A proline near the start of a helix sits at the heart of this site, offering a small nonpolar ring for a binder to lean on. It belongs to a GFA family protein from Pseudomonas gingeri, possibly a single domain of it, and the binder was a helical miniprotein of 88 residues. All structures and binding outcomes here were computed, and none was measured.

Target: MTHSITTTGSCRCGGVAFELRAQPIITSACHCTGCQKMAASAFSLTALMLAEHFVITRGVPVTGGLRGATQHLFCPDCLTWICTRPEGNDAVIGVRSALLENPENFRPFMETWTSEKLSWAVTGAAHSFERFPEPHEYAALAEKYRQR

Starting binder: GDGELSEEEKKKKKKKKALKLAEKILKTFRKLKKRLKKKGGKKDPVLEHQLHMQLIVFQELVNELNDKELKKLLKELIEMLQQFFQQQ

Computed backbone of the complex, before any changes:
């Protein structure tokens, strides 16, 4: 992985802009009913990043959505859901991959919570899980993603 | 910041972040266990999503750092989580 690769993204109105300074660890779709409601869609889309590789370049996002241990950030004007930080953790961030420049490059590689999937929602993900991968599977999944 | 950090200083800083993340994984796991022990024990998809995100990132940090202590910790965390999920 190199830090010379930069991908940009923004909310719908452009008021919040950001960049990725590395490739995602993995891309995913989540079919759980919570993600359906948060995204107002059949599933949410995530590019999972080391937080040090995600940089806000314009604007100041606000917290919103579901209150709790997980922090969700939105554009204050257009309310685009931008990213998620678990527990305010300094190392982890999930970025809404559809907001990235050239989103065709960030197709979901895996999908989770298919047990709650709308029957007609098709992602094309190479790996599907009724809930989550088993803990021992993550290393192999990330490696397959890097090699795809 | 300090844009002139040496490679050793960058690794040391990143290892501190990895150890802190491992602590957060344990904290998330304890919350998940507590929620399942309550009467009517419900799945908590928010905590499960959080644990999922944390574990994948921790795995990535361990791979990047190639650190023996972190590899051992990762193995222990994976074994603990797999045993728990197998009992559910």
């Amino acid at each position: 992985m190199t830090h010379s690769i930069t991908t940009t993204g923004s909310c719908r109105c452009g008021g919040v802009a950001f960049e990725l300074r590395a490739q995602p660890i993995i891309t995913s779709a989540c079919h759980c009913t919570g993600c359906q409601k948060m995204a107002a869609s059949a599933f949410s889309l995530t590019a999972l990043m080391l937080a040090e590789h995600f940089v806000i370049t314009r604007g100041v996002p606000v917290t919103g959505g579901l209150r709790g241990a997980t922090q969700h950030l939105f554009c204050p004007d257009c309310l685009t859901w931008i990213c998620t930080r678990p527990e305010g953790n300094d190392a982890v961030i999930g970025v809404r991959s559809a907001l990235l420049e050239n989103p065709e490059n960030f197709r979901p590689f895996m999908e989770t919570w298919t047990s709650e999937k709308l029957s007609w929602a098709v992602t094309g993900a190479a790996h599907s899980f009724e809930r989550f991968p088993e803990p021992h599977e993550y290393a192999a999944l990330a490696e397959k993603y890097r090699q795809r | 910041g300090d844009g002139e950090l040496s490679e050793e200083e960058k690794k040391k800083k990143k290892k501190k972040k990895a150890l802190k993340l491992a602590e957060k994984i344990l904290k998330t796991f304890r919350k998940l266990k507590k929620r399942l022990k309550k009467k009517g024990g419900k799945k908590d998809p928010v905590l499960e999503h959080q644990l999922h995100m944390q574990l994948i990132v921790f795995q990535e940090l361990v791979n990047e750092l190639n650190d023996k202590e972190l590899k051992k910790l990762l193995k222990e965390l994976i074994e603990m989580l797999q045993q728990f999920f197998q009992q559910q």

At the start, the binder's second helix lay across the target's L48, V92, F132 and Y138. Its third helix covered that proline, P135, while its first offered lysines to the target's E52 and E87.

The first mutant, L55→F with I78→E, came out far behind in the prediction. Both original side chains had rested on the target's P135. In a shifted pose, F55 moved to the target's A139 and E78 found no steady partner. Extra bulk or a charge beside the proline could have been responsible.

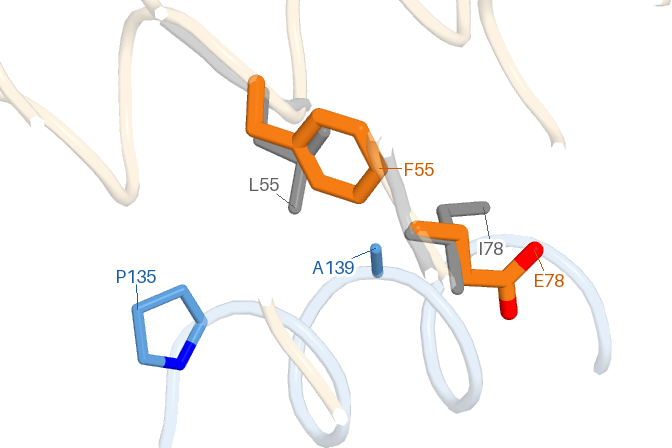
L55→F and I78→E near the target's P135 and A139, with old side chains gray, new ones orange and target residues blue. Each close-up shows one of several predicted models, with close polar atoms joined by dashes; a bond that most other predictions lack is treated as absent in the text.

H52→G with Q54→M came out ahead in the prediction and became the parent sequence. The binder's H52 had packed against the target's F132 and Y138, hydrogen bonding to the latter, whereas glycine only grazed P135 and Y138. M54, like the glutamine before it, hardly met the target. The pose shifted, so removing the histidine may have let the helix settle differently, though neither mutation was tested alone.

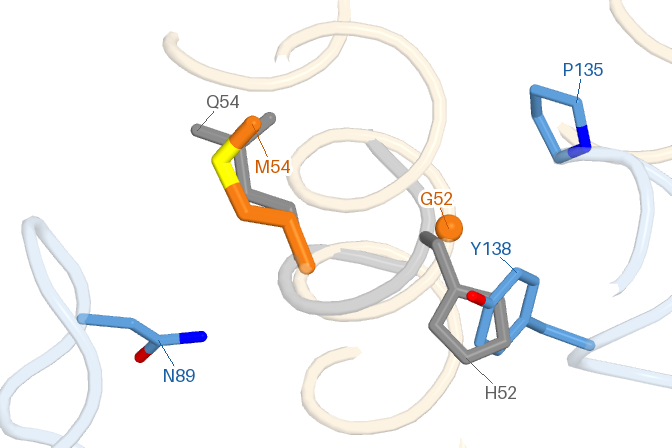
H52→G and Q54→M with the target's N89, P135 and Y138.

With L51→E and V57→T, the prediction fell far behind the parent sequence. T57 kept valine's contact with the target's V92 and added a hydrogen bond to N89. E51 still lay against the target's P135, but a proline ring cannot compensate a charge, making this the likelier problem.

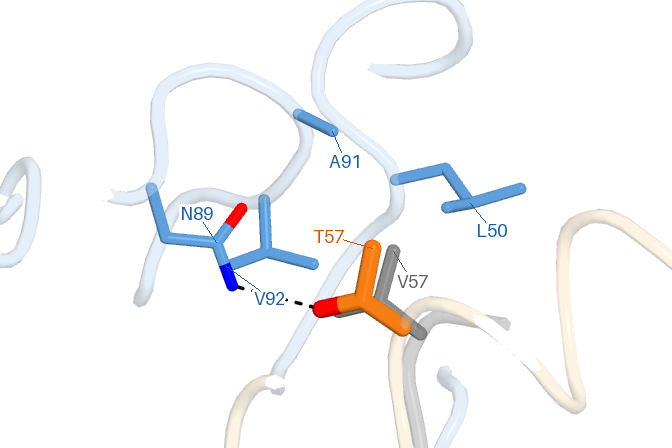
V57→T among the target's L50, N89, A91 and V92.

P45→Y and E48→I together came out ahead in the prediction, and both were carried forward. The binder's P45 had lacked a steady contact, while tyrosine reached the target's R131 and F132. Isoleucine packed on the target's F132 and P135 and removed a negative charge from beside E134. Better nonpolar cover and less repulsion may both have helped.

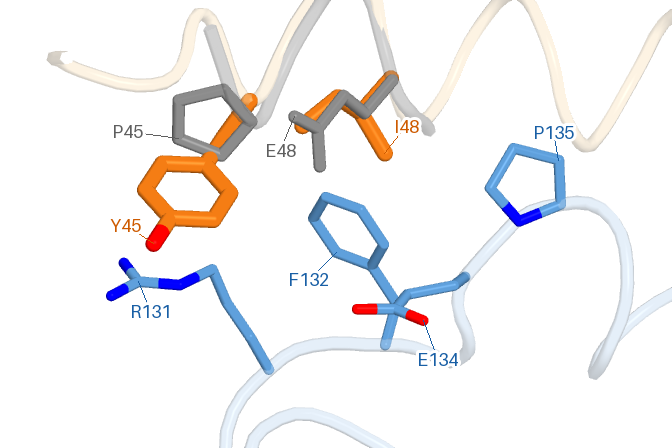
P45→Y and E48→I beside the target's R131, F132, E134 and P135.

Q50→Y with V57→G left the prediction about level, so the parent sequence stayed. Where glutamine had brushed the target's E87, tyrosine hydrogen bonded to it and to T70. Glycine gave up most of valine's contact with the target's V92. The changes may have offset each other, or neither mattered much.

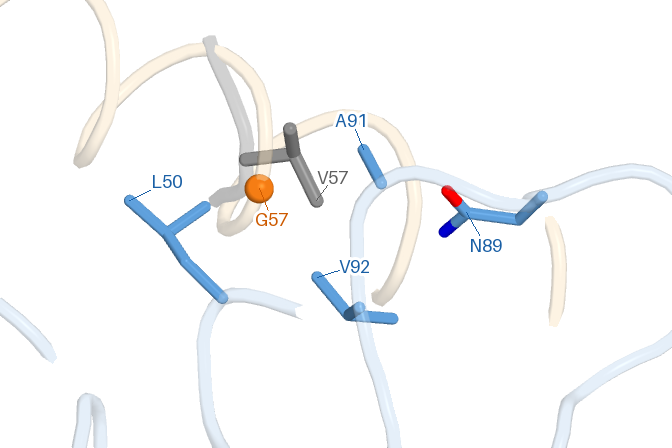
V57→G facing the target's L50, N89, A91 and V92.

E60→A with I78→A also made little predicted difference. A60 touched the target's I25 and L50 just as glutamate had, while A78 lost the target's A139 and barely reached H136. Neither long side chain seemed essential.

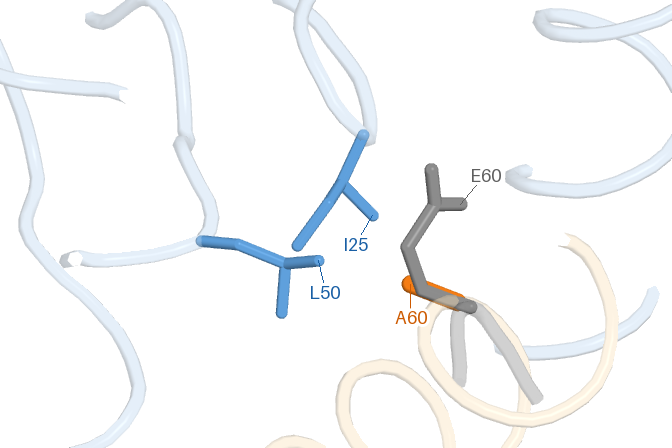
E60→A next to the target's I25 and L50.

The double tryptophan mutant, H49→W and Q59→W, drew about even in the prediction. W49 kept histidine's contact with the target's F132. W59 traded a hydrogen bond to the backbone of the target's A139 for broader packing across I25, A139, A142 and E143. The binder's M53 and L55 lost contacts, perhaps cancelling any benefit.

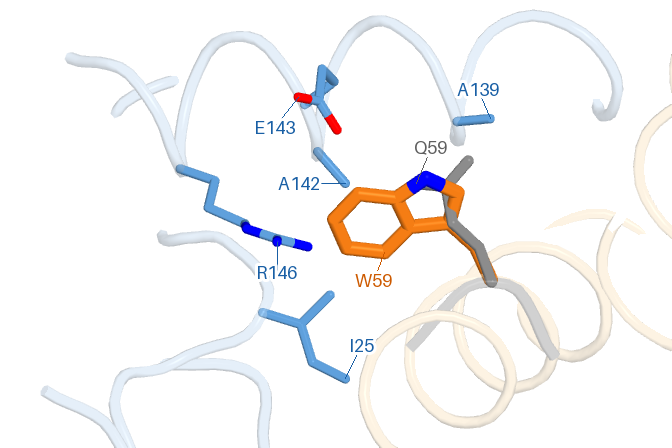
Q59→W with the target's I25, A139, A142, E143 and R146.

For L51→F with F85→M, the prediction scarcely moved. Phenylalanine took over leucine's place on the target's P135, and methionine kept P135 and H136 while letting go of E134. Both positions apparently accepted another nonpolar shape.

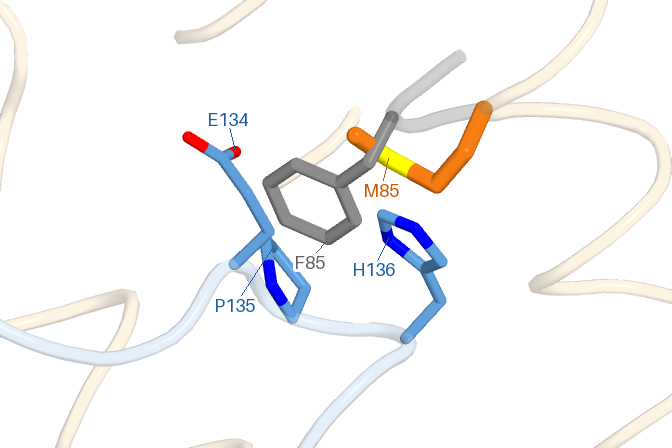
F85→M against the target's E134, P135 and H136.

E4→G with L81→I came out neither ahead nor behind in the prediction. Binder position 4, in a loop, had no steady target contact either way. Isoleucine packed on the target's H136, which leucine had only skimmed, but the mutant was not kept.

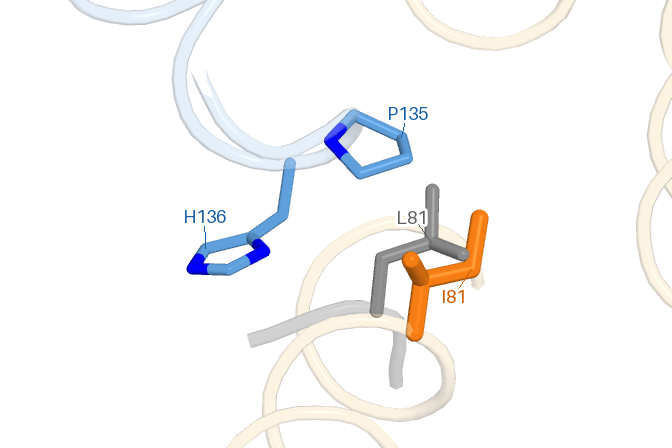
L81→I near the target's P135 and H136.

H49→N with L61→H was another near tie in the prediction. Asparagine met the target's F132, as histidine and tryptophan had, suggesting a permissive position. H61 lost leucine's faint contact with the target's L50 at no apparent cost.

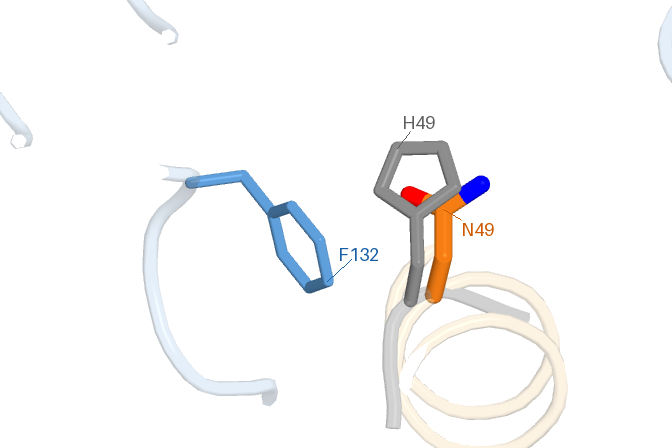
H49→N beside the target's F132.

Combining Y45→H, L51→D and Q82→L put the design far behind in the prediction. H45 kept the target's F132 but lost R131, and L82 stayed on H136 as glutamine had. D51 again placed an acid on the target's P135. Both acids tried there appeared in large setbacks while phenylalanine was tolerated, which points to the charge without isolating it.

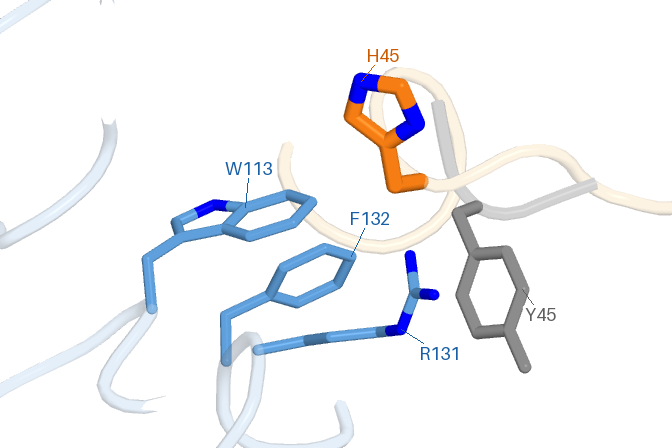
Y45→H near the target's W113, R131 and F132.

Y45→R with I56→F landed far behind in the prediction. Arginine kept tyrosine's partners but brought a positive charge close to the target's R131. F56 retained the target's I25, L48 and Y138, lost A139, and reached I26, M110 and A142. Charge repulsion or a rigid ring crowding this hydrophobic patch could explain the drop.

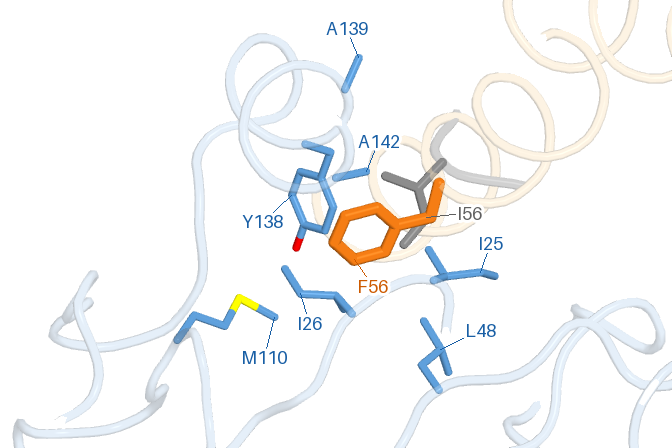
I56→F among the target's I25, I26, L48, M110, Y138, A139 and A142.

The prediction held roughly steady for L61→R with N63→K. R61 exchanged a light touch on the target's L50 for a salt bridge to E52, but the binder's K14 lost its own bridge to that residue. K63 turned a hydrogen bond with the target's E143 into a salt bridge, at the price of sitting near positive R146. Each gain seemed to carry a cost.

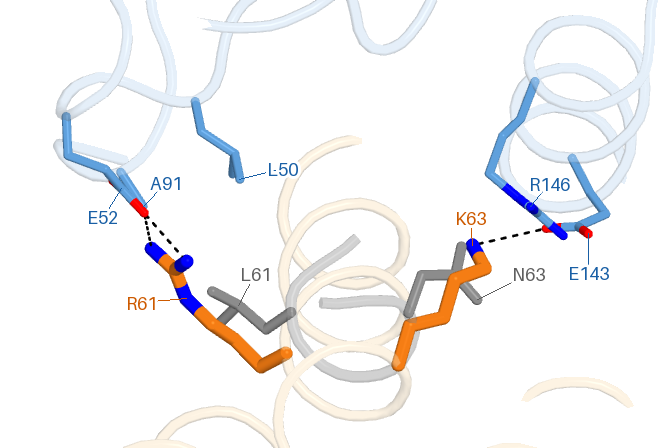
L61→R and N63→K with the target's L50, E52, A91, E143 and R146.

Y45→E with M53→H stayed about level with the parent sequence in the prediction. Glutamate kept the target's R131 and F132, adding W113 and a hydrogen bond to the F132 backbone, so a ring was apparently not required. The binder's new H53 retained the target's L48 and Y138, hydrogen bonded to the latter, and reached P86 and V92.

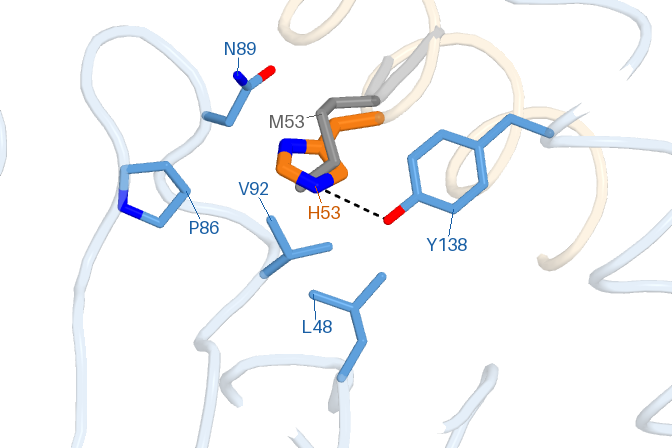
M53→H among the target's L48, P86, N89, V92 and Y138.

Q50→N with F85→W came out far behind in the prediction. The shorter asparagine lost glutamine's slight contact with the target's E87. Tryptophan kept phenylalanine's packing on the target's E134, P135 and H136 and even hydrogen bonded to E134. These contacts do not readily explain so large a loss.

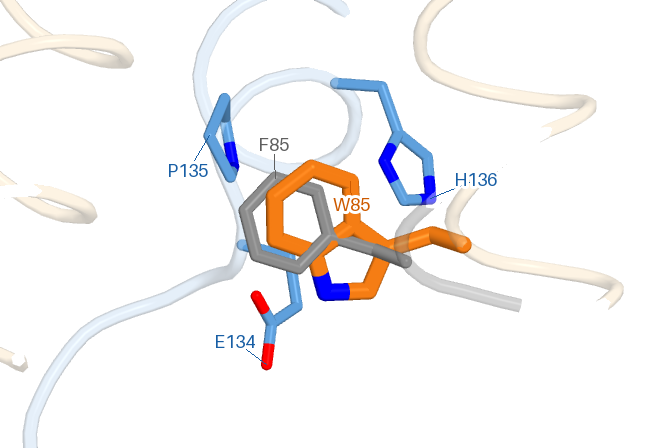
F85→W over the target's E134, P135 and H136.

M53→L, I56→M and L81→I together came out ahead in the prediction and were kept. L53 held the target's L48 and Y138 and added P86 and N89. M56 stayed on the target's I25 and Y138, exchanging L48 and A139 for I26 and A142. It reached much the same area as phenylalanine had, perhaps fitting better through its flexibility. I81 again packed on the target's H136, but its earlier neutral showing suggests the gain came from the other mutations.

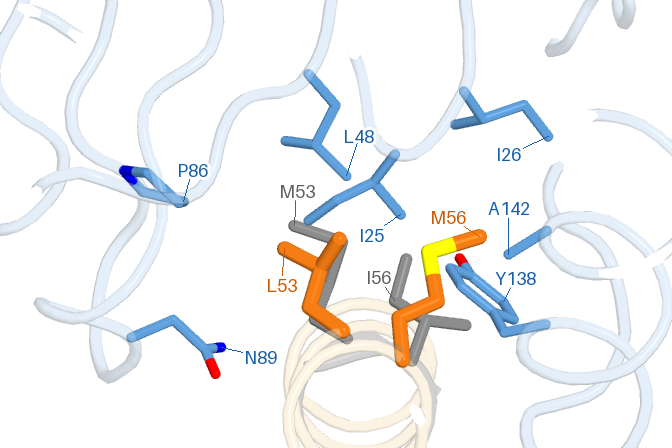
M53→L and I56→M with the target's I25, I26, L48, P86, N89, Y138 and A142.

That mutant was the best overall, far ahead of the starting binder in the prediction and with a confidently modelled interface. It carried P45→Y, E48→I, H52→G, M53→L, Q54→M, I56→M and L81→I.

Final binder: GDGELSEEEKKKKKKKKALKLAEKILKTFRKLKKRLKKKGGKKDYVLIHQLGLMLMVFQELVNELNDKELKKLLKELIEMIQQFFQQQ

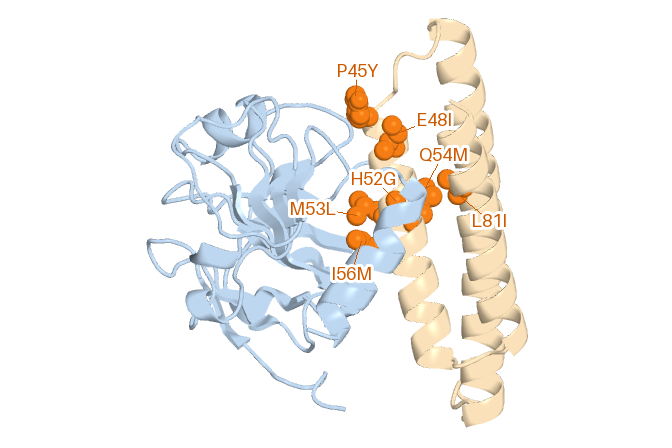
The final complex, with the target pale blue, the binder pale orange and side chains that differ from the start as orange spheres.

For this target, the predictions favored nonpolar cover around P135, supplied by the binder's I48, L51, L55 and F85. They also favored aliphatic side chains on either side of the target's Y138, with leucine at binder position 53 toward L48 and P86, and methionine at 56 toward I25 and I26. Glycine suited binder position 52, and tyrosine at 45 covered the target's W113, R131 and F132, although glutamate was tolerated there. Binder positions 49, 59, 60, 61 and 63 looked forgiving, and extra polar bonds alone promised little.

The features to avoid, each seen only alongside other mutations, were acids at binder positions 51 and 78, arginine or histidine at 45, phenylalanine at 55 or 56, and the pairing of asparagine at 50 with tryptophan at 85.